Target, DUF559 domain-containing protein from Caulobacter sp. NIBR1757: MSPPEVLLWSRLKRLRAQGFHFRRQTPFRGYYLDFVCFSRRLVVEVDGGQHAEDEAARHDAVRDAVLRREGFQVLRFWAGTVMGQPSEVMDAIADALARRPALRAPP
Starting nanobody, numbered sequentially from its first residue: QVQLVETGGGLVQPGGSLRLSCTASGFTFRVLYMTWYRQAPGKQRELVAVINSDGSRTNYTDSVRGRFTISRDNTKNMVYLQMNSLKPEDTAVYYCNVISYDSWGQGTQVTVSS

Predicted structure:
């Protein structure tokens, strides 16, 4: 994991006390997700300035479409913002979690 | 509450220019990617442009690349779309949005007619 991913993970683990269980580097539908909370179907991605932006952008669009079809929301944060403003990033994540319905268990 | 207010649309001749503005509130604007979408009558809403939180990275749908420029001002919580070399096929209602939220403003109408 990159330094911004390490920082973000340390903060996301603290959300377990509030009932939000994030997994890191999680395989899903042939993709790897940086961080995911399955109970709220929220994916958090750190954009670390990947090279070949046009090709990377096409891959992200395809993955995001697959995730959206499965009911997931994707929050994408610039790595510089994660490192420079981690508390505000966590506020945005907490806000998104609060807005998302909990995944209902099958009967 | 997320609020998005788009302004700056209007009627313009082909080849003309317009600058759209979006005022955002109710969320942590400066840490999130912002987008412009457009919707022509009878068509699905389509992504036009995206910008990261500090403005250092942008991307565009192919049909507007080289003609449109997205920018942002984090001190004013504003996003802009500079539209140059406008074509009739750019006619649509334009919306700004924060990526992955399902909250939309009224949009602003852009009409490009010969």
């Amino acid at each position: 994991m990159s330094p911004p991913e390490v920082l973000l993970w340390s903060r996301l683990k603290r959300l377990r006390a509030q009932g939000f269980h994030f997994r890191r580097q999680t395989p899903f539908r042939g993709y790897y997700l940086d961080f995911v909370c399955f109970s709220r179907r929220l994916v958090v991605e750190v954009d670390g300035g990947q090279h070949a932006e046009d090709e990377a952008a096409r891959h992200d669009a395809v993955r995001d479409a697959v995730l959206r079809r499965e009911g997931f929301q994707v929050l994408r944060f610039w790595a510089g913002t994660v490192m420079g403003q981690p508390s505000e990033v966590m506020d945005a994540i907490a806000d998104a979690l609060a807005r998302r319905p909990a995944l209902r268990a099958p009967p | 509450q997320v609020q998005l207010v788009e302004t700056g649309g209007g009627l313009v001749q082909p080849g003309g220019s317009l600058r759209l503005s979006c005022t955002a509130s109710g969320f942590t604007f400066r840490v999130l990617y912002m987008t412009w979408y457009r919707q022509a009558p009878g068509k699905q809403r389509e992504l036009v442009a995206v910008i990261n939180s500090d403005g250092s990275r942008t991307n565009y749908t192919d049909s507007v690349r080289g003609r449109f420029t997205i920018s942002r001002d984090n001190t004013k919580n504003m996003v802009y779309l500079q539209m140059n070399s406008l074509k009739p096929e750019d006619t649509a209602v334009y919306y700004c949005n924060v990526i992955s939220y399902d909250s939309w403003g009224q949009g602003t109408q852009v009409t490009v007619s010969s």

Every structure and every binding outcome described here was computed, not measured.

### Mutant 1: Arg30 and Asn52

This mutant carried two substitutions, valine in place of Arg30 (CDR1) and leucine in place of Asn52 (CDR2). Computed binding went down, and the starting design remained the working design. Arg30 had packed against the target's Glu88, whereas Val30 only grazed Gln85. Leu52 settled on the target's Trp78, which Asn52 had merely brushed. The likeliest cost was the loss of a positive charge beside Glu88, though the pair was not separated.

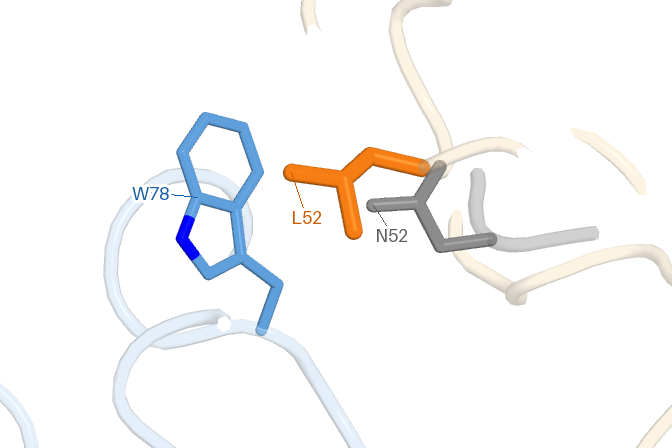
Leucine in place of Asn52, with the target's Trp78; the old side chain is gray, the new one orange and the target's residues blue. Here and below, any dashes link polar atoms that lie close in one sampled model; the text counts only contacts that most of the models share.

### Mutant 2: Gly26 and Ile99

Here arginine in place of Gly26 (CDR1) was combined with leucine in place of Ile99 (CDR3). The pair was disfavored by the calculation and was dropped. Arg26 came close to the target's Arg99, where two positive charges probably repel. Leu99 packed on the target's Arg76, but neighboring Ser100 gave up its hydrogen bonds to Gln73 and to the backbone of Val74, bonding to Asp64 instead. Either substitution could have contributed.

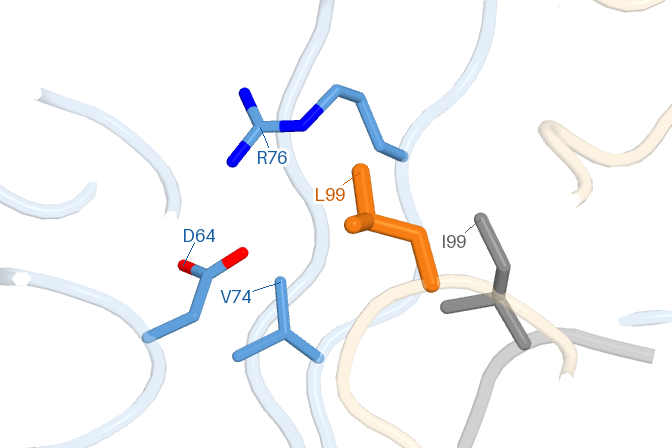
Leucine in place of Ile99, with the target's Asp64, Val74 and Arg76.

### Mutant 3: Val31 and Ser56

Leucine replaced both Val31 (CDR1) and Ser56 (CDR2). Predicted binding was far weaker, so neither substitution was kept. In the working design, Val31 lay against the target's Thr81 and Glu88, while Ser56 made only slight contact with Trp78. The mutant could not be placed on the target with confidence, so its contacts cannot explain the result.

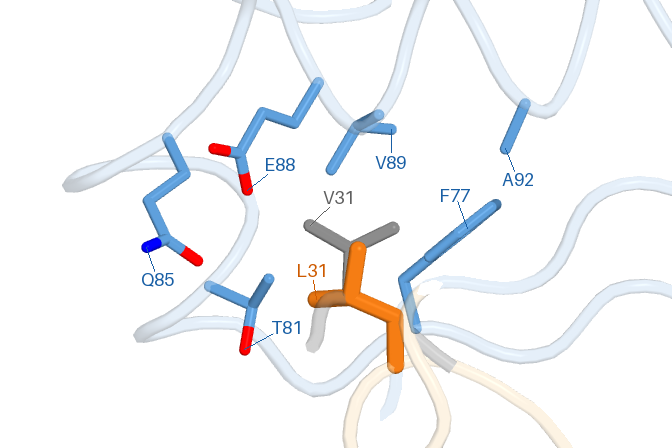
Leucine in place of Val31, with the target's Phe77, Thr81, Glu88 and nearby residues.

### Mutant 4: Val31

The single substitution was isoleucine in place of Val31, and it was predicted to impair binding. The working design stood. Ile31 kept valine's packing on the target's Thr81 and Glu88 and added Phe77, while Ser100 gained a side-chain hydrogen bond to the backbone of Arg76. On contacts alone this looks like an improvement, so they do not explain the loss; a poorer fit for the bulkier side chain is only a possibility.

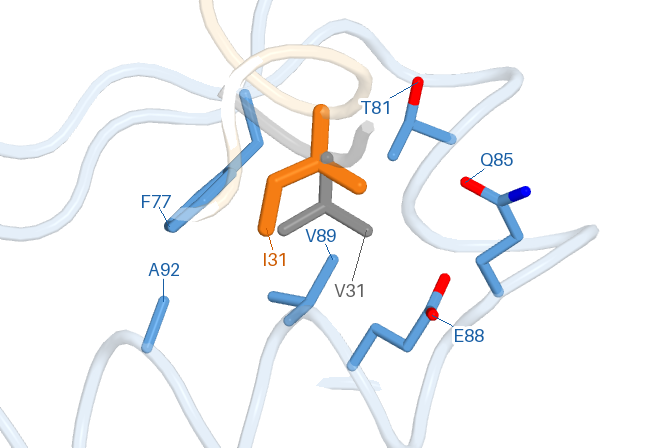
Isoleucine in place of Val31, with the target's Phe77, Thr81, Glu88 and nearby residues.

### Mutant 5: Gly26 and Tyr101

Serine in place of Gly26 was paired with phenylalanine in place of Tyr101 (CDR3). Together they were predicted to be strongly deleterious and were not carried forward. Tyr101 had hydrogen-bonded to the target's Asp95 and packed on Arg99; phenylalanine, lacking the hydroxyl, cannot make that bond. Even so, the mutant had no reliable predicted placement, so the size of the drop remains unexplained.

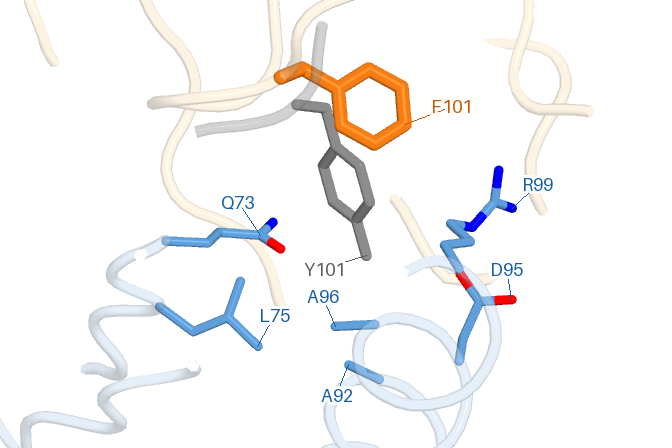
Phenylalanine in place of Tyr101, laid onto the earlier design's pose, with the target's Gln73, Asp95, Arg99 and nearby residues.

### Mutant 6: Thr28 and Tyr101

Tryptophan in place of Thr28 (CDR1) and glutamate in place of Tyr101 were made together. Computed binding fell, leaving the working design unchanged. Trp28 packed on the target's Asp91 and Ala92, which Thr28 had only grazed. Glu101 hydrogen-bonded to Gln73 but gave up tyrosine's bond to Asp95 and its packing on Arg99. Losing an aromatic ring from Arg99 may have outweighed the new contacts.

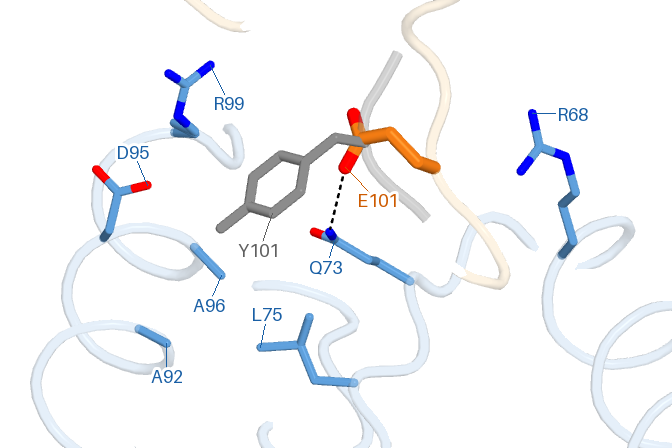
Glutamate in place of Tyr101, with the target's Gln73, Asp95, Arg99 and nearby residues.

### Mutant 7: Tyr33

Asparagine in place of Tyr33 (CDR1) was tested alone, and the calculation disfavored it heavily. Tyr33 was retained. It had hydrogen-bonded to the target's Asp47 and packed on Asp47, Arg76 and Phe77. Asn33 did no more than graze Arg76, and new packing of Val31 on Phe77 did not compensate. The smaller, non-aromatic side chain probably could not cover the same surface.

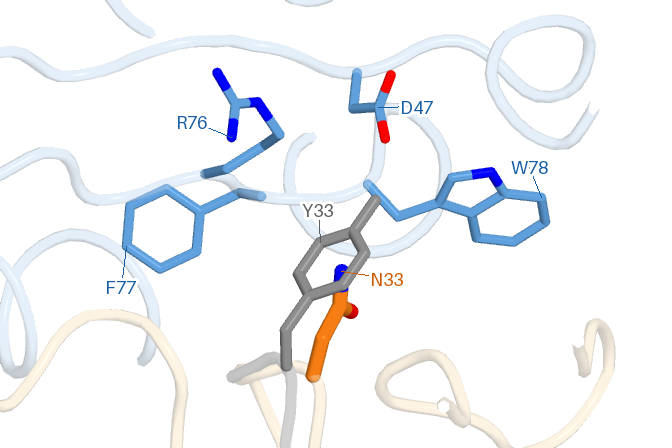
Asparagine in place of Tyr33, with the target's Asp47, Arg76, Phe77 and Trp78.

### Mutant 8: Ser100

With histidine in place of Ser100 (CDR3), predicted binding was much weaker, and serine stayed. Ser100 had packed on the target's Gln73, with a hydrogen bond from its own backbone to Gln73 and one from its side chain to the backbone of Val74. His100 bonded instead to the backbone of Asp64 and packed on Asp64, Arg68 and Val74. Histidine is probably too large to keep serine's place, and its new contacts were no substitute.

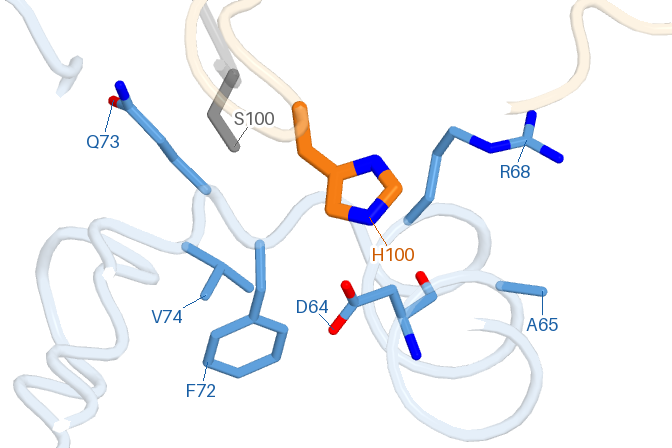
Histidine in place of Ser100, with the target's Asp64, Arg68, Gln73, Val74 and nearby residues.

### Mutant 9: Arg30 and Ser56

Aspartate in place of Arg30 and asparagine in place of Ser56 were introduced together. The combination was predicted to be severely deleterious, and the working design did not change. Asp30 lost the packing on the target's Glu88 and only skimmed Gln85. Position 56 touched Trp78 slightly both before and after. A negative charge near Glu88 would be expected to repel, which makes Asp30 the likelier culprit, though not a proven one.

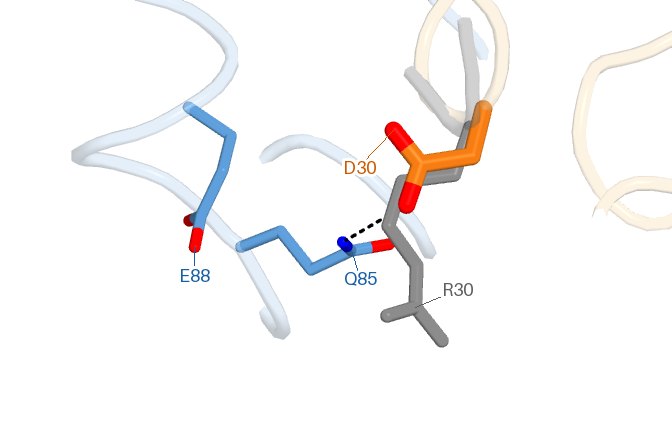
Aspartate in place of Arg30, with the target's Gln85 and Glu88.

### Mutant 10: Ser56 and Asn59

Arginine replaced both Ser56 and Asn59 in CDR2. Binding was predicted to weaken, and both changes were discarded. Arg56 found no lasting contact with the target. Arg59 packed on Ala57, where Asn59 had lightly touched Asp54 and Ala57, but it formed no salt bridge with the target's Asp54. The contacts offer no clear reason for the decline.

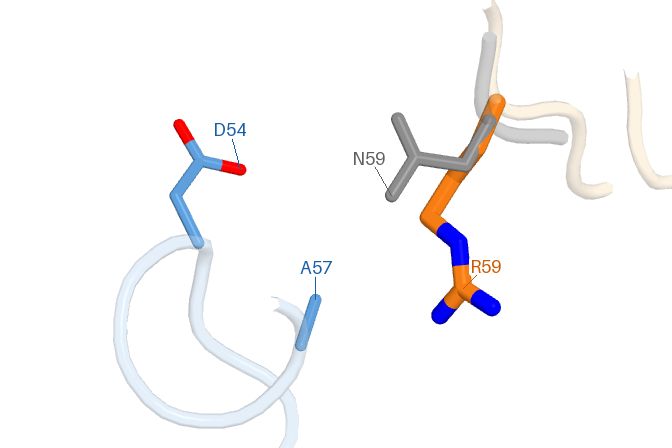
Arginine in place of Asn59, with the target's Asp54 and Ala57.

### Mutant 11: Thr28

Proline in place of Thr28, made alone, was favored by the calculation and became part of the working design. Thr28 had only grazed the target's Glu88, Asp91 and Ala92; Pro28 packed on Ala92, and Val31 now reached Phe77. A nonpolar ring plausibly suits the alanine surface better than threonine's partly polar side chain.

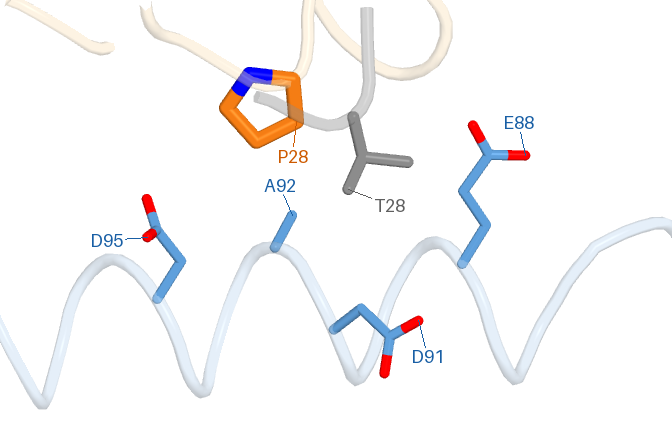
Proline in place of Thr28, with the target's Glu88, Asp91, Ala92 and Asp95.

### Mutant 12: Asp54 and Tyr101

Tryptophan in place of the binder's Asp54 (CDR2) was joined by asparagine in place of Tyr101. Computed binding dropped sharply, and the design with Pro28 was kept. In that design, the binder's Asp54 brushed the target's Trp78, and Tyr101 was only in light contact with Gln73, Leu75 and Asp95. No trustworthy pose emerged for the mutant, so the cause cannot be read from contacts.

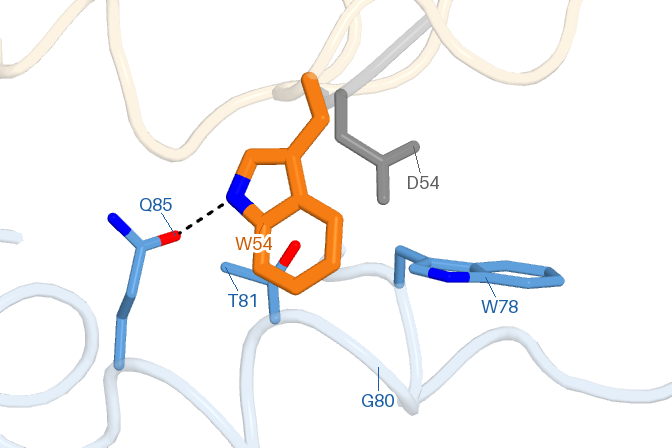
Tryptophan in place of the binder's Asp54, with the target's Trp78, Gly80, Thr81 and Gln85.

### Mutant 13: Ile99 and Tyr101

Lysine in place of Ile99 accompanied alanine in place of Tyr101. This mutant was predicted to bind far less strongly and was set aside. Lys99 sat near the target's Arg76, a probable repulsion between positive charges, and Ala101 held no steady contact. Hydrogen bonds from Asn59 to the backbone of Ala52 and from the backbone of Ser100 to Gln73 also disappeared. The two substitutions cannot be weighed separately.

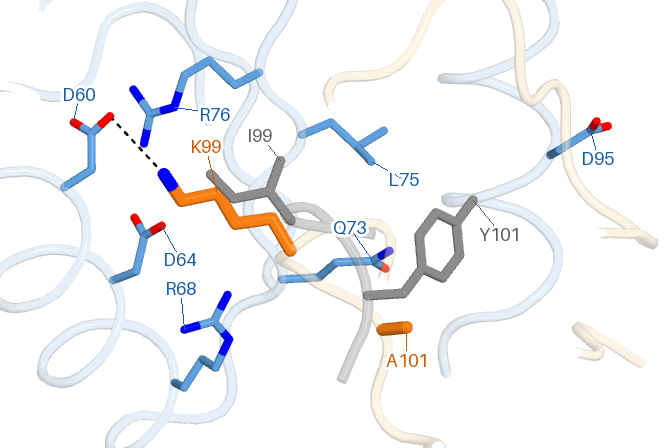
Lysine in place of Ile99 and alanine in place of Tyr101, with the target's Arg68, Gln73, Arg76, Asp95 and nearby residues.

### Mutant 14: Leu32 and Tyr101

Phenylalanine in place of Leu32 (CDR1) and tryptophan in place of Tyr101 were predicted to improve binding together, and both entered the working design. Leu32 had packed on the target's Phe77; Phe32 covered Leu75, Phe77 and Ala92. Trp101 turned tyrosine's light touches into packing on Gln73, Ala96 and Arg99. Larger aromatic surfaces probably helped, but the share owed to each is unknown.

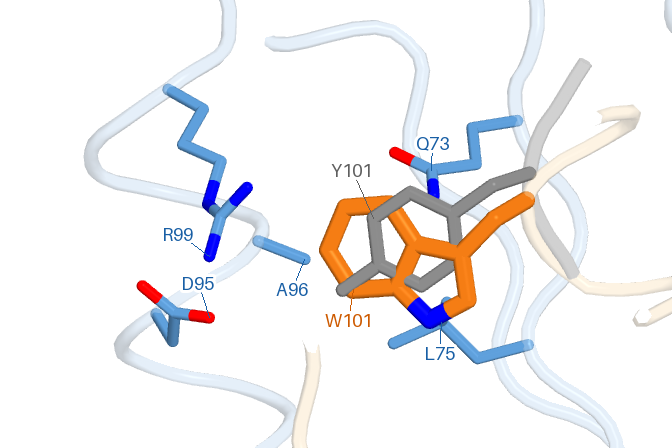
Tryptophan in place of Tyr101, with the target's Gln73, Leu75, Asp95, Ala96 and Arg99.

### Mutant 15: Phe32

Tryptophan in place of Phe32 was the only change, and predicted binding became far weaker. Phe32 was kept, with its packing on the target's Leu75, Phe77 and Ala92. The model gave no dependable placement for the tryptophan mutant. Its larger side chain may not fit, but the contacts cannot confirm that.

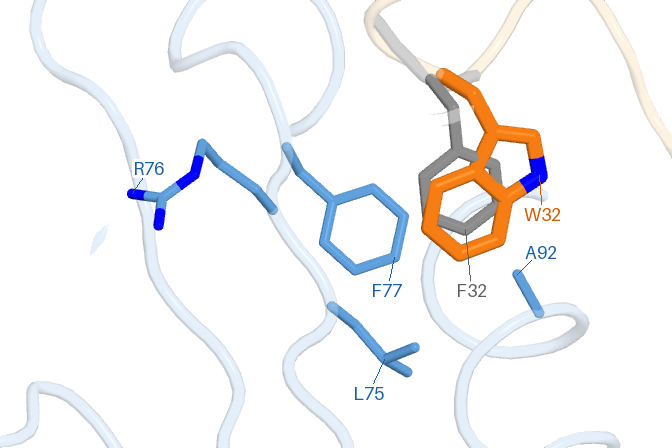
Tryptophan in place of Phe32, with the target's Leu75, Arg76, Phe77 and Ala92.

### Mutant 16: Arg57 and Ile99

Leucine in place of Arg57 (CDR2) was combined with proline in place of Ile99. Predicted binding was stronger, and both substitutions were carried forward. Arg57 had packed on the target's Gly49; Leu57 kept that contact and added Trp78, a plausible match of nonpolar surfaces. Pro99 only grazed Arg68 and Val74, giving up isoleucine's packing on His51 and backbone hydrogen bond to Arg68. Its own effect remains unclear.

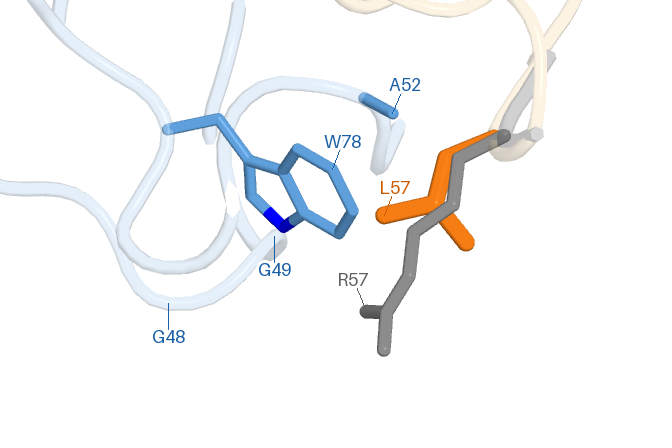
Leucine in place of Arg57, with the target's Gly48, Gly49, Ala52 and Trp78.

This last mutant was the best design overall, with computed binding far stronger than at the start.

Final nanobody: QVQLVETGGGLVQPGGSLRLSCTASGFPFRVFYMTWYRQAPGKQRELVAVINSDGSLTNYTDSVRGRFTISRDNTKNMVYLQMNSLKPEDTAVYYCNVPSWDSWGQGTQVTVSS

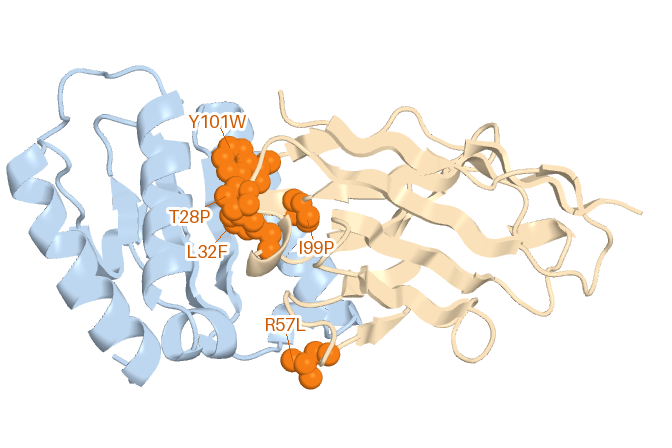
The whole final complex, with the target pale blue, the binder pale orange and the side chains that differ from the start shown as orange spheres.

### What this target wants from a binder

The predictions favor an aromatic and nonpolar center framed by a few well-placed polar contacts. Tyr33 has the clearest support: it bonds to the target's Asp47 and packs beside it, and asparagine alone was very costly. Position 32 favors phenylalanine over the target's Leu75, Phe77 and Ala92; tryptophan there was heavily disfavored. Position 28 favors proline against Ala92.

Some positions call for small side chains. Ser100 bonds to the target's Gln73 and Arg76 in the final model, and histidine was a poor replacement. Val31 is best left alone, since even isoleucine was disfavored.

Other lessons rest on paired substitutions. Trp101 packs on Ala96 and Arg99, while phenylalanine, glutamate, asparagine and alanine all appeared there in losing pairs. Leu57 suits Gly49 and Trp78, but it arrived together with Pro99. Arg30 forms a salt bridge with Glu88 in the final model, and both pairs that removed it lost.

The predictions advise against added positive charge near the target's Arg76 or Arg99, and negative charge near Glu88. Contact gains alone are an unreliable guide, as isoleucine at position 31 showed. Whether any of these designs really binds is unknown.